# Shaping a minibinder for a lipocalin-like protein

The target is a lipocalin-like domain-containing protein from Cytophagia.

Target sequence: MGACSSKSDPTPVTPTPVTPTPVAPTVADLVKKVWSANTVSWDGVVQYTKGGTTNLVAGYSQFKLDLSTSGSVTLTEFDGKKFTGSYSLSSDNKKLNLTGLTSSEGAPSGTNGTLELTISGTPTATSLALETTTAYIKATNKKVVLTLVNP

Starting binder: NIRQEYERLQNEFFRLISSDARITDRDLRMMNRFERYLFLMYRMGRIPREFLRMMRRQLREMRRRARRERRQ

Backbone model:
Amino acid sequence: MGACSSKSDPTPVTPTPVTPTPVAPTVADLVKKVWSANTVSWDGVVQYTKGGTTNLVAGYSQFKLDLSTSGSVTLTEFDGKKFTGSYSLSSDNKKLNLTGLTSSEGAPSGTNGTLELTISGTPTATSLALETTTAYIKATNKKVVLTLVNP
Amino acid sequence: NIRQEYERLQNEFFRLISSDARITDRDLRMMNRFERYLFLMYRMGRIPREFLRMMRRQLREMRRRARRERRQ
Repeated sequence: MGACSSKSDPTPVTPTPVTPTPVAPTVADLVKKVWSANTVSWDGVVQYTKGGTTNLVAGYSQFKLDLSTSGSVTLTEFDGKKFTGSYSLSSDNKKLNLTGLTSSEGAPSGTNGTLELTISGTPTATSLALETTTAYIKATNKKVVLTLVNP
Repeated sequence: NIRQEYERLQNEFFRLISSDARITDRDLRMMNRFERYLFLMYRMGRIPREFLRMMRRQLREMRRRARRERRQ
């Protein structure tokens, strides 16, 4: 006999209380932070690395992408200019759209207040990789690739 | 110090690139000073030749824009 168990009436087993499985954070949850620049390249040429001593665009040390308030963005560009507006994610979580960007001197040139960014790879609690979908006038009409960190 | 002034001029130049405002005579003077500091930084080995070329190309584009605006 392979089974040695008795067939007597089973004692009801008190079910173990179910501990809810923590829900994995969504992309919306993960991006909802203040992001600083870790690396930046223009058309594949590195302009900035955090902690670098010979950065070509050293102003990226002041870069901030503040997404910490749902649907609202504050963007501090590498030259120190601040823009405010709204953000949204595409339904597939592959685009981060900044809209209504404005400052005391208007929208970022050439954007009409809209900046579409592709989310590269998978965001984590501490990292967010972005790239512009088109040439970006502020970066001398080059494609910008950013890796961002929190903190 | 030369690096601090270079970085200040670089920030001003990039702000100008991203502005739709007309390019003033003060902006043109800033651009000329920025170009001088670009050459200083290059001679000091602090920026590579390709970055100098890229910034000088952008300076030429901005000077062309200023000339177009003055013909309006």

All structures and binding effects described here are computed, not measured.

## Design 1

The binder's mutations are E to D at position 7 and Y to H at position 42. E7, in helix 1, rests against target A58; Y42, in helix 2, has no lasting target contact. With this pair adopted, the binder is predicted to bind more loosely. The complex is not modelled reliably, so contacts cannot explain why. The starting sequence remains the working design.

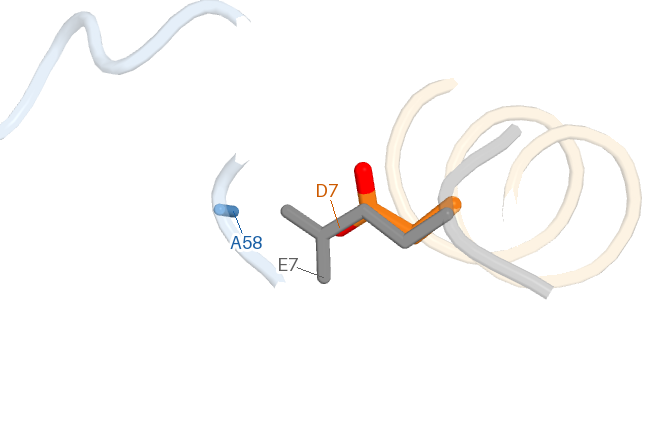
E to D at position 7 beside target A58, with the old side chain gray, the new one orange and target residues blue. Each close-up shows one of several predicted models, with close polar atoms joined by dashes; the text follows the consensus of the predictions, so the two can differ.

## Design 2

Helix 1 takes R to E at position 15 and S to W at position 18. R15 hydrogen-bonds to the backbone of target D79, and S18 to target K138. Predicted binding deteriorates sharply, and no dependable placement emerges. Glutamate may be repelled by the acidic D79, and tryptophan may be too large for the serine's space.

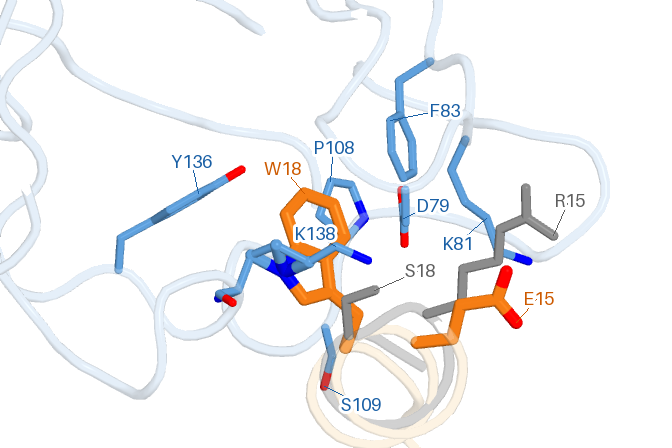
R to E at position 15 and S to W at position 18, with target D79, S109 and K138.

## Design 3

Three mutations fall in helix 1: E to D at position 7, I to L at position 17 and S to G at position 18. E7 rests on target A58, I17 grazes target I137, K138 and T140, and S18 hydrogen-bonds to target K138. With these in place, predicted binding is far stronger, and this becomes the working design.

D7 only brushes A58, but L17 settles against T140, and the G18 backbone hydrogen-bonds to the backbone of target S109. Binder F14 gains a backbone hydrogen bond to K138, and binder M54 reaches T140. Removing the side chain at 18 may let the helix end sit closer to the target's loops, though no mutation can be credited alone.

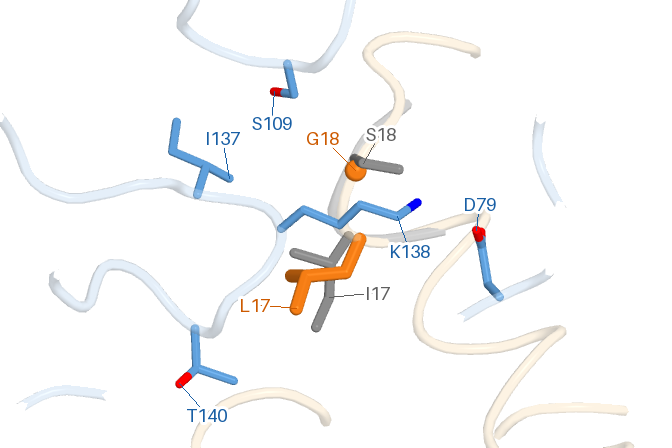
I to L at position 17 and S to G at position 18, with target S109, K138 and T140.

## Design 4

The mutations are N to D at position 32, in helix 2, and Q to N at position 58 and M to Q at position 62, in helix 3. Only Q58 has a steady target contact, with T140. In a word, the prediction is neutral. N58 still meets T140 and the other two stay off the interface, which probably explains the similar result. The working design is unchanged.

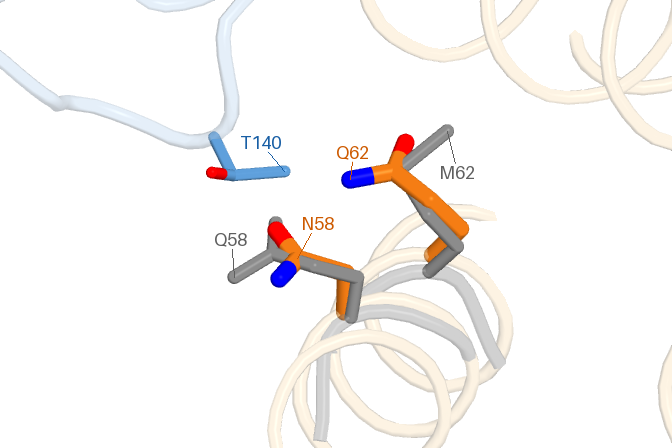
Q to N at position 58 and M to Q at position 62, with target T140.

## Design 5

Here N to Q at position 1 joins N to I at position 11. N1 lies off the interface, while N11, in helix 1, sits against target D79. Once these are adopted, the binder is expected to bind far more loosely. I11 still touches D79, but binder F14 loses its backbone hydrogen bond to target K138. A branched hydrocarbon is plausibly a poorer neighbour for a carboxylate than an amide is.

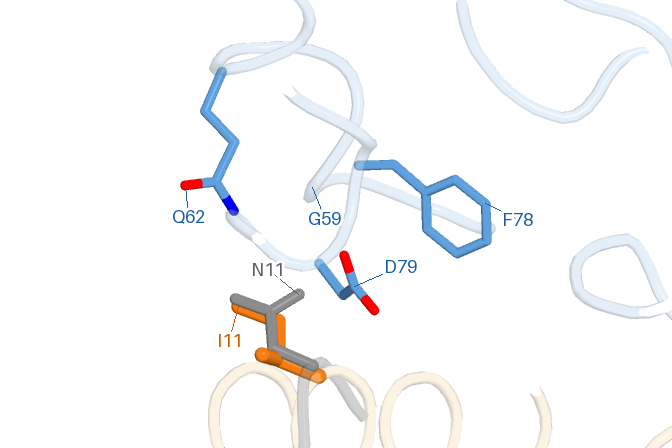
N to I at position 11, with target G59, Q62, F78 and D79.

## Design 6

This design carries F to Y at position 14, F to Y at position 51 and Q to M at position 58. F14, in helix 1, packs against target W42 and F78; F51, in helix 3, against target L56 and V57; Q58 against target T140. Computed binding deteriorates greatly.

Y14 adds V57 but lacks the backbone bond to target K138, Y51 loses V57, and M58 keeps T140. Binder M54 leaves W42, and binder R15 comes near the similarly charged target K81. The added hydroxyls may be costly to bury in this hydrophobic patch.

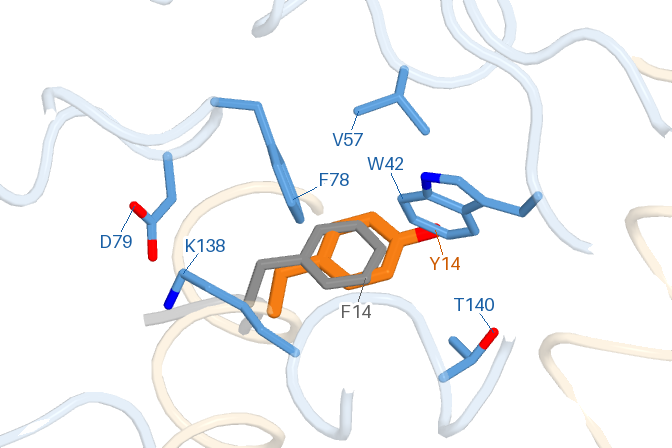
F to Y at position 14, with target W42, V57 and F78.

## Design 7

Helix 1 receives R to V at position 3, D to I at position 7 and G to S at position 18. R3 grazes target T53 and N55, D7 grazes target A58, and G18 bonds to the backbone of target S109. Predicted binding is much weaker than for the working design, with no trustworthy arrangement of the complex. This fits the idea that position 18 needs to be tiny, although the other mutations could contribute.

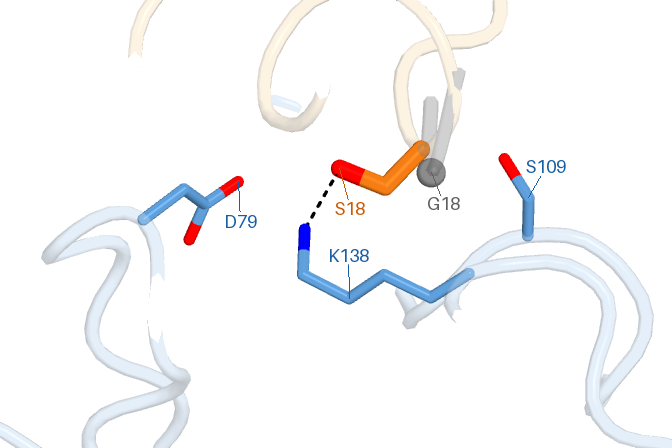
G to S at position 18, with target D79, S109 and K138.

## Design 8

The mutations are D to E at position 7, F to Y at position 14 and R to I at position 46. D7 and the loop residue R46 lightly touch target A58 and L56, respectively; F14 lies on target W42 and F78. The prediction, in brief, is much worse.

E7 still grazes A58, and I46 has no stable contact. Y14 keeps its backbone bond to target K138 and adds target V57, while binder F51 loses V57 and binder M54 loses W42. Both losses also occur in design 6, suggesting that tyrosine at 14 disturbs its neighbours' packing.

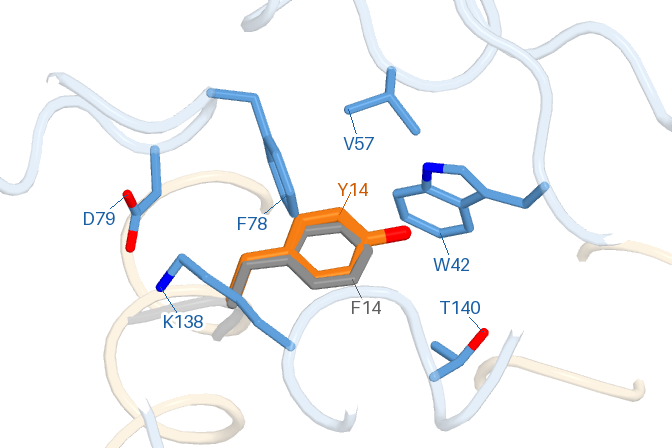
F to Y at position 14, with target W42, V57, F78 and K138.

## Design 9

This design combines R to Q at position 3, D to G at position 20 and Q to M at position 58. R3 skims target T53 and N55, and Q58 meets target T140. D20, in the loop after helix 1, hydrogen-bonds to target S109. With these adopted, the binder is predicted to hold far more loosely. Its placement is uncertain, but glycine offers no side chain to S109 and may make the loop too flexible.

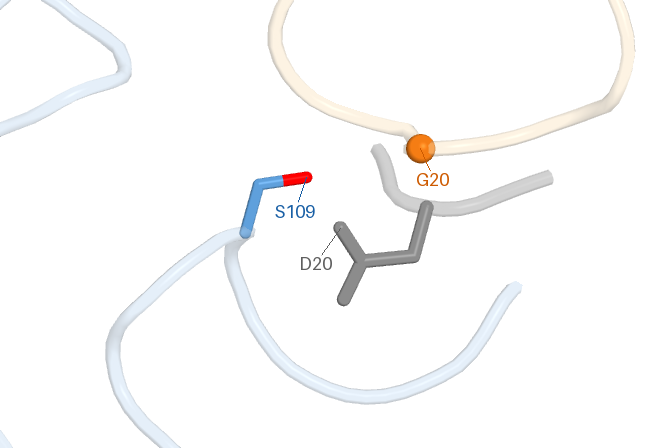
D to G at position 20, with target S109.

## Design 10

Here D to E at position 20 accompanies M to K at position 54. D20 bonds to target S109, and M54, in helix 3, lies across target W42, T140 and K142. Modelled binding deteriorates steeply, and no reliable complex results. Lysine would bring a positive charge beside K142, and glutamate may be too long to preserve the S109 bond.

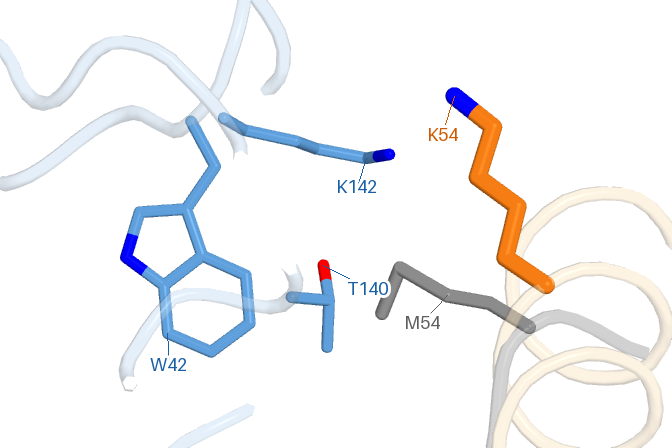
M to K at position 54, with target W42, T140 and K142.

## Design 11

The mutations are I to L at position 2, P to S at position 48 and F to Y at position 51. I2 is off the interface. P48, in the loop before helix 3, rests on target L56, and F51 covers target L56 and V57. With these in place, computed binding is far weaker than for the working design.

S48 loses hold of the target, and Y51 keeps only L56. Binder M54 leaves target W42 and T140, although binder Q10 gains V57 and binder F14 gains T140. Two more polar side chains probably unsettle the hydrophobic cluster around L56.

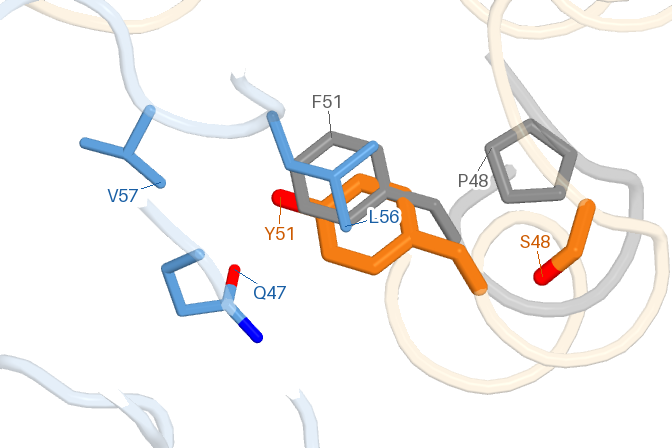
P to S at position 48 and F to Y at position 51, with target Q47, L56 and V57.

## Design 12

This design has R to E at position 3, N to I at position 11 and S to E at position 19. R3 grazes target T53 and N55, N11 contacts target D79, and the loop residue S19 brushes target E105 and S109. In short, the prediction is far worse. No clear binding geometry emerges. Isoleucine at 11 is again a suspect, and E19 would put negative charge near E105.

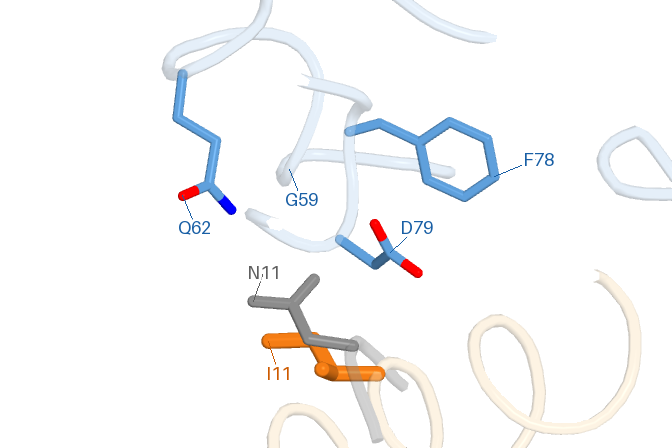
N to I at position 11, with target Q62, F78 and D79.

## Design 13

The mutations are N to W at position 11, D to Q at position 20 and F to M at position 51. On the target, N11 touches D79, D20 bonds to S109, and F51 covers L56 and V57. Once they are adopted, the binder is expected to bind much more loosely. The complex is too uncertain to read. Tryptophan may crowd D79 while the other mutations weaken two separate anchors.

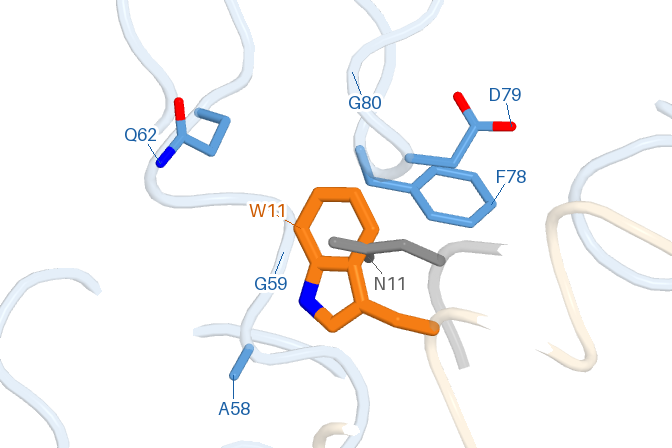
N to W at position 11, with target A58, Q62, F78 and D79.

## Design 14

Here F to N at position 14 comes with R to I at position 15 and F to A at position 51. The phenylalanines together cover target W42, F78, L56 and V57; R15 has a backbone hydrogen bond with target D79 and a salt bridge with target E105. Predicted binding deteriorates severely, leaving no dependable placement. Losing both rings likely strips away much of the hydrophobic interface, and isoleucine cannot form the salt bridge.

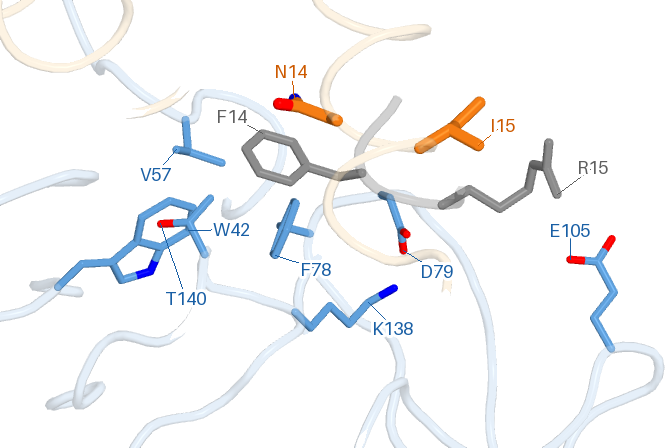
F to N at position 14 and R to I at position 15, with target W42, F78, D79 and E105.

## Design 15

This design carries L to I at position 17, D to R at position 20 and R to Q at position 71. L17 sits on target T140, D20 bonds to target S109, and R71, in helix 3, is off the interface. With these in place, modelled binding is much weaker than for the working design.

I17 merely skims target I137 and K138, and R20 hardly reaches S109. Binder G18 still bonds to S109, but no longer backbone to backbone. Binder F14 loses its bond to K138, and binder M54 loses T140. Isoleucine's branching near the backbone, or arginine's bulk, may shift the helix end.

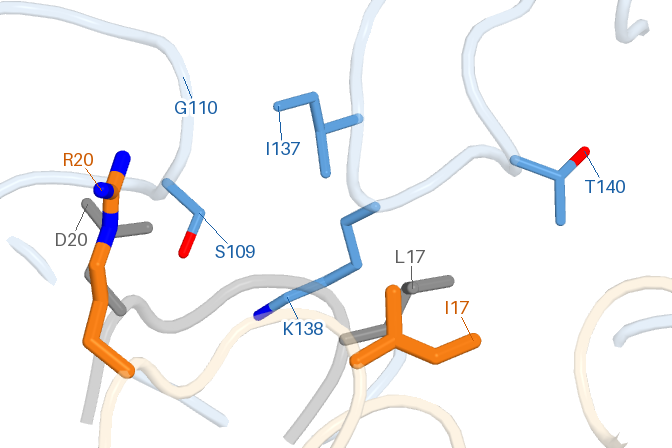
L to I at position 17 and D to R at position 20, with target S109, I137, K138 and T140.

## Design 16

The mutations are R to M at position 15, D to N at position 20 and F to M at position 51. On the target, R15 engages D79 and E105, D20 engages S109, and F51 covers L56 and V57. Put briefly, the prediction is much worse. The new contacts cannot be assigned with confidence. Losing the E105 salt bridge, a charged hydrogen-bond acceptor or an aromatic ring could each matter.

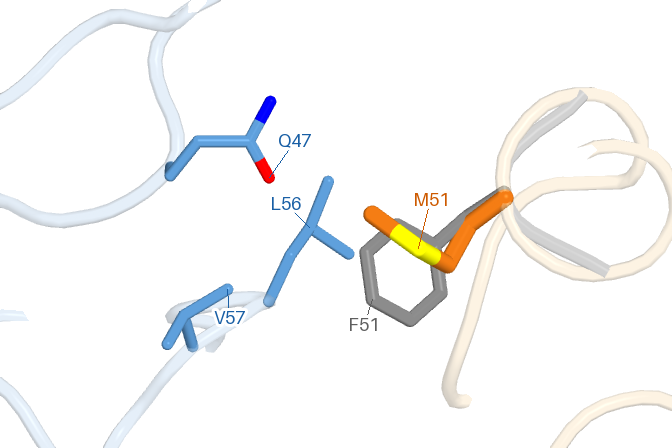
F to M at position 51, with target Q47, L56 and V57, the variant laid onto the earlier design's pose.

## Design 17

Here L to V at position 16 joins Q to N at position 58. L16, in helix 1, has no lasting target contact, and Q58 rests on target T140. Once these are adopted, the binder is predicted to bind more tightly, and this becomes the working design.

V16 stays off the interface and N58 keeps T140. The gains lie elsewhere: binder R15 and A21 pack against target E105, and binder S19 hydrogen-bonds to its backbone. Because N58 also appears in the neutral design 4, V16 may be responsible, perhaps by repositioning the nearby loop, but neither mutation is tested alone.

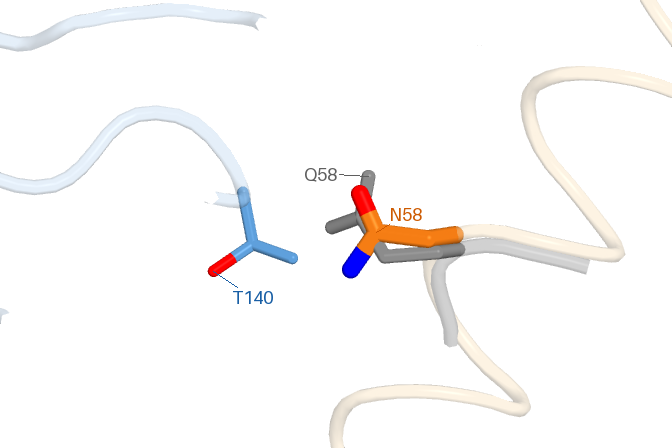
Q to N at position 58, with target T140.

## Design 18

Two loop mutations are made: D to Y at position 20 and R to F at position 46. D20 bonds to target S109, and R46 grazes target L56. Predicted binding deteriorates sharply.

F46 makes no steady contact. Y20 lies against target A107 and S109 and bonds to the backbone of target G110. Binder G18 and S19 gain backbone hydrogen bonds to S109, but S19 loses its bond to target E105. The contacts do not readily explain so large a drop; the loop may need aspartate's size or charge.

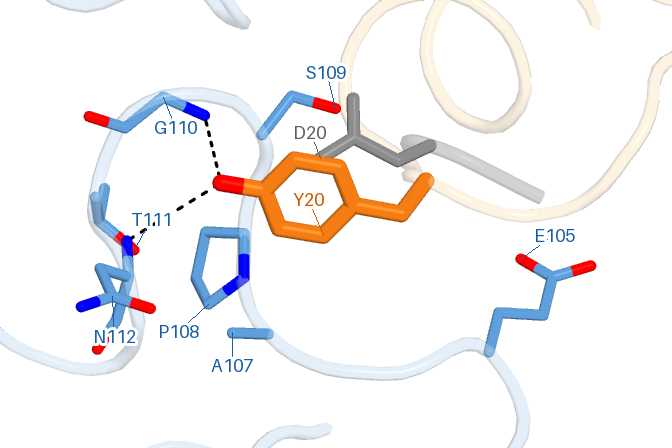
D to Y at position 20, with target E105, A107, S109 and G110.

## Design 19

The mutations are D to G at position 20 and M to R at position 44. D20 bonds to target S109, while M44, in helix 2, is off the interface. With these in place, predicted binding is far weaker than for the working design. R44 makes no stable contact, G20 scarcely touches S109, and binder S19 and A21 lose their hydrogen bond and packing, respectively, with target E105. Aspartate may therefore steady the whole loop.

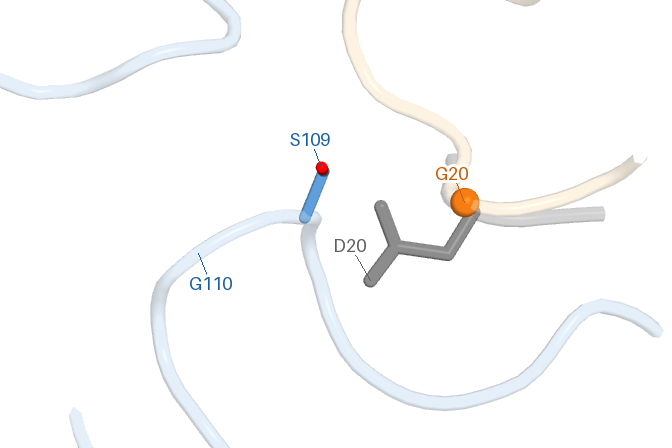
D to G at position 20, with target S109 and G110.

## What this target wants from a binder

The best overall is design 17, predicted to bind far better than the start. It carries D7, L17 and G18 from design 3, plus V16 and N58.

Final binder: NIRQEYDRLQNEFFRVLGSDARITDRDLRMMNRFERYLFLMYRMGRIPREFLRMMRRNLREMRRRARRERRQ

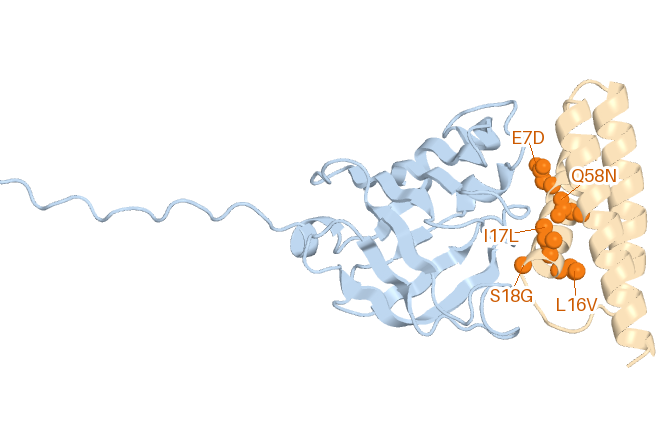
The whole final complex, with the target pale blue, the binder pale orange and side chains that differ from the start as orange spheres.

The predictions favor a hydrophobic centre: binder F14 on target W42 and F78, binder F51 on target L56 and V57, binder I47 and P48 on L56, and binder M54 across target W42, T140 and K142. They also favor a close fit at the end of helix 1, with leucine at 17 against T140 and glycine at 18 bonded to the backbone of target S109.

Polar residues surround this centre. Binder R3 and Q10 bond to the target backbone at N55 and L56, binder N11 sits against target D79, binder R15 and S19 hold target E105, and binder D20 bonds to S109. Either glutamine or asparagine at 58 can meet T140.

Since mutations always come in groups, individual preferences remain inferences. The predictions argue against tyrosine or non-aromatic residues at 14 and 51, bulky hydrophobic residues at 11, a side chain at 18, acids at 15 or 19, and lysine at 54. Most consistently, they favor keeping aspartate at 20: every design that replaces it is predicted to bind far worse, even when it gains contacts.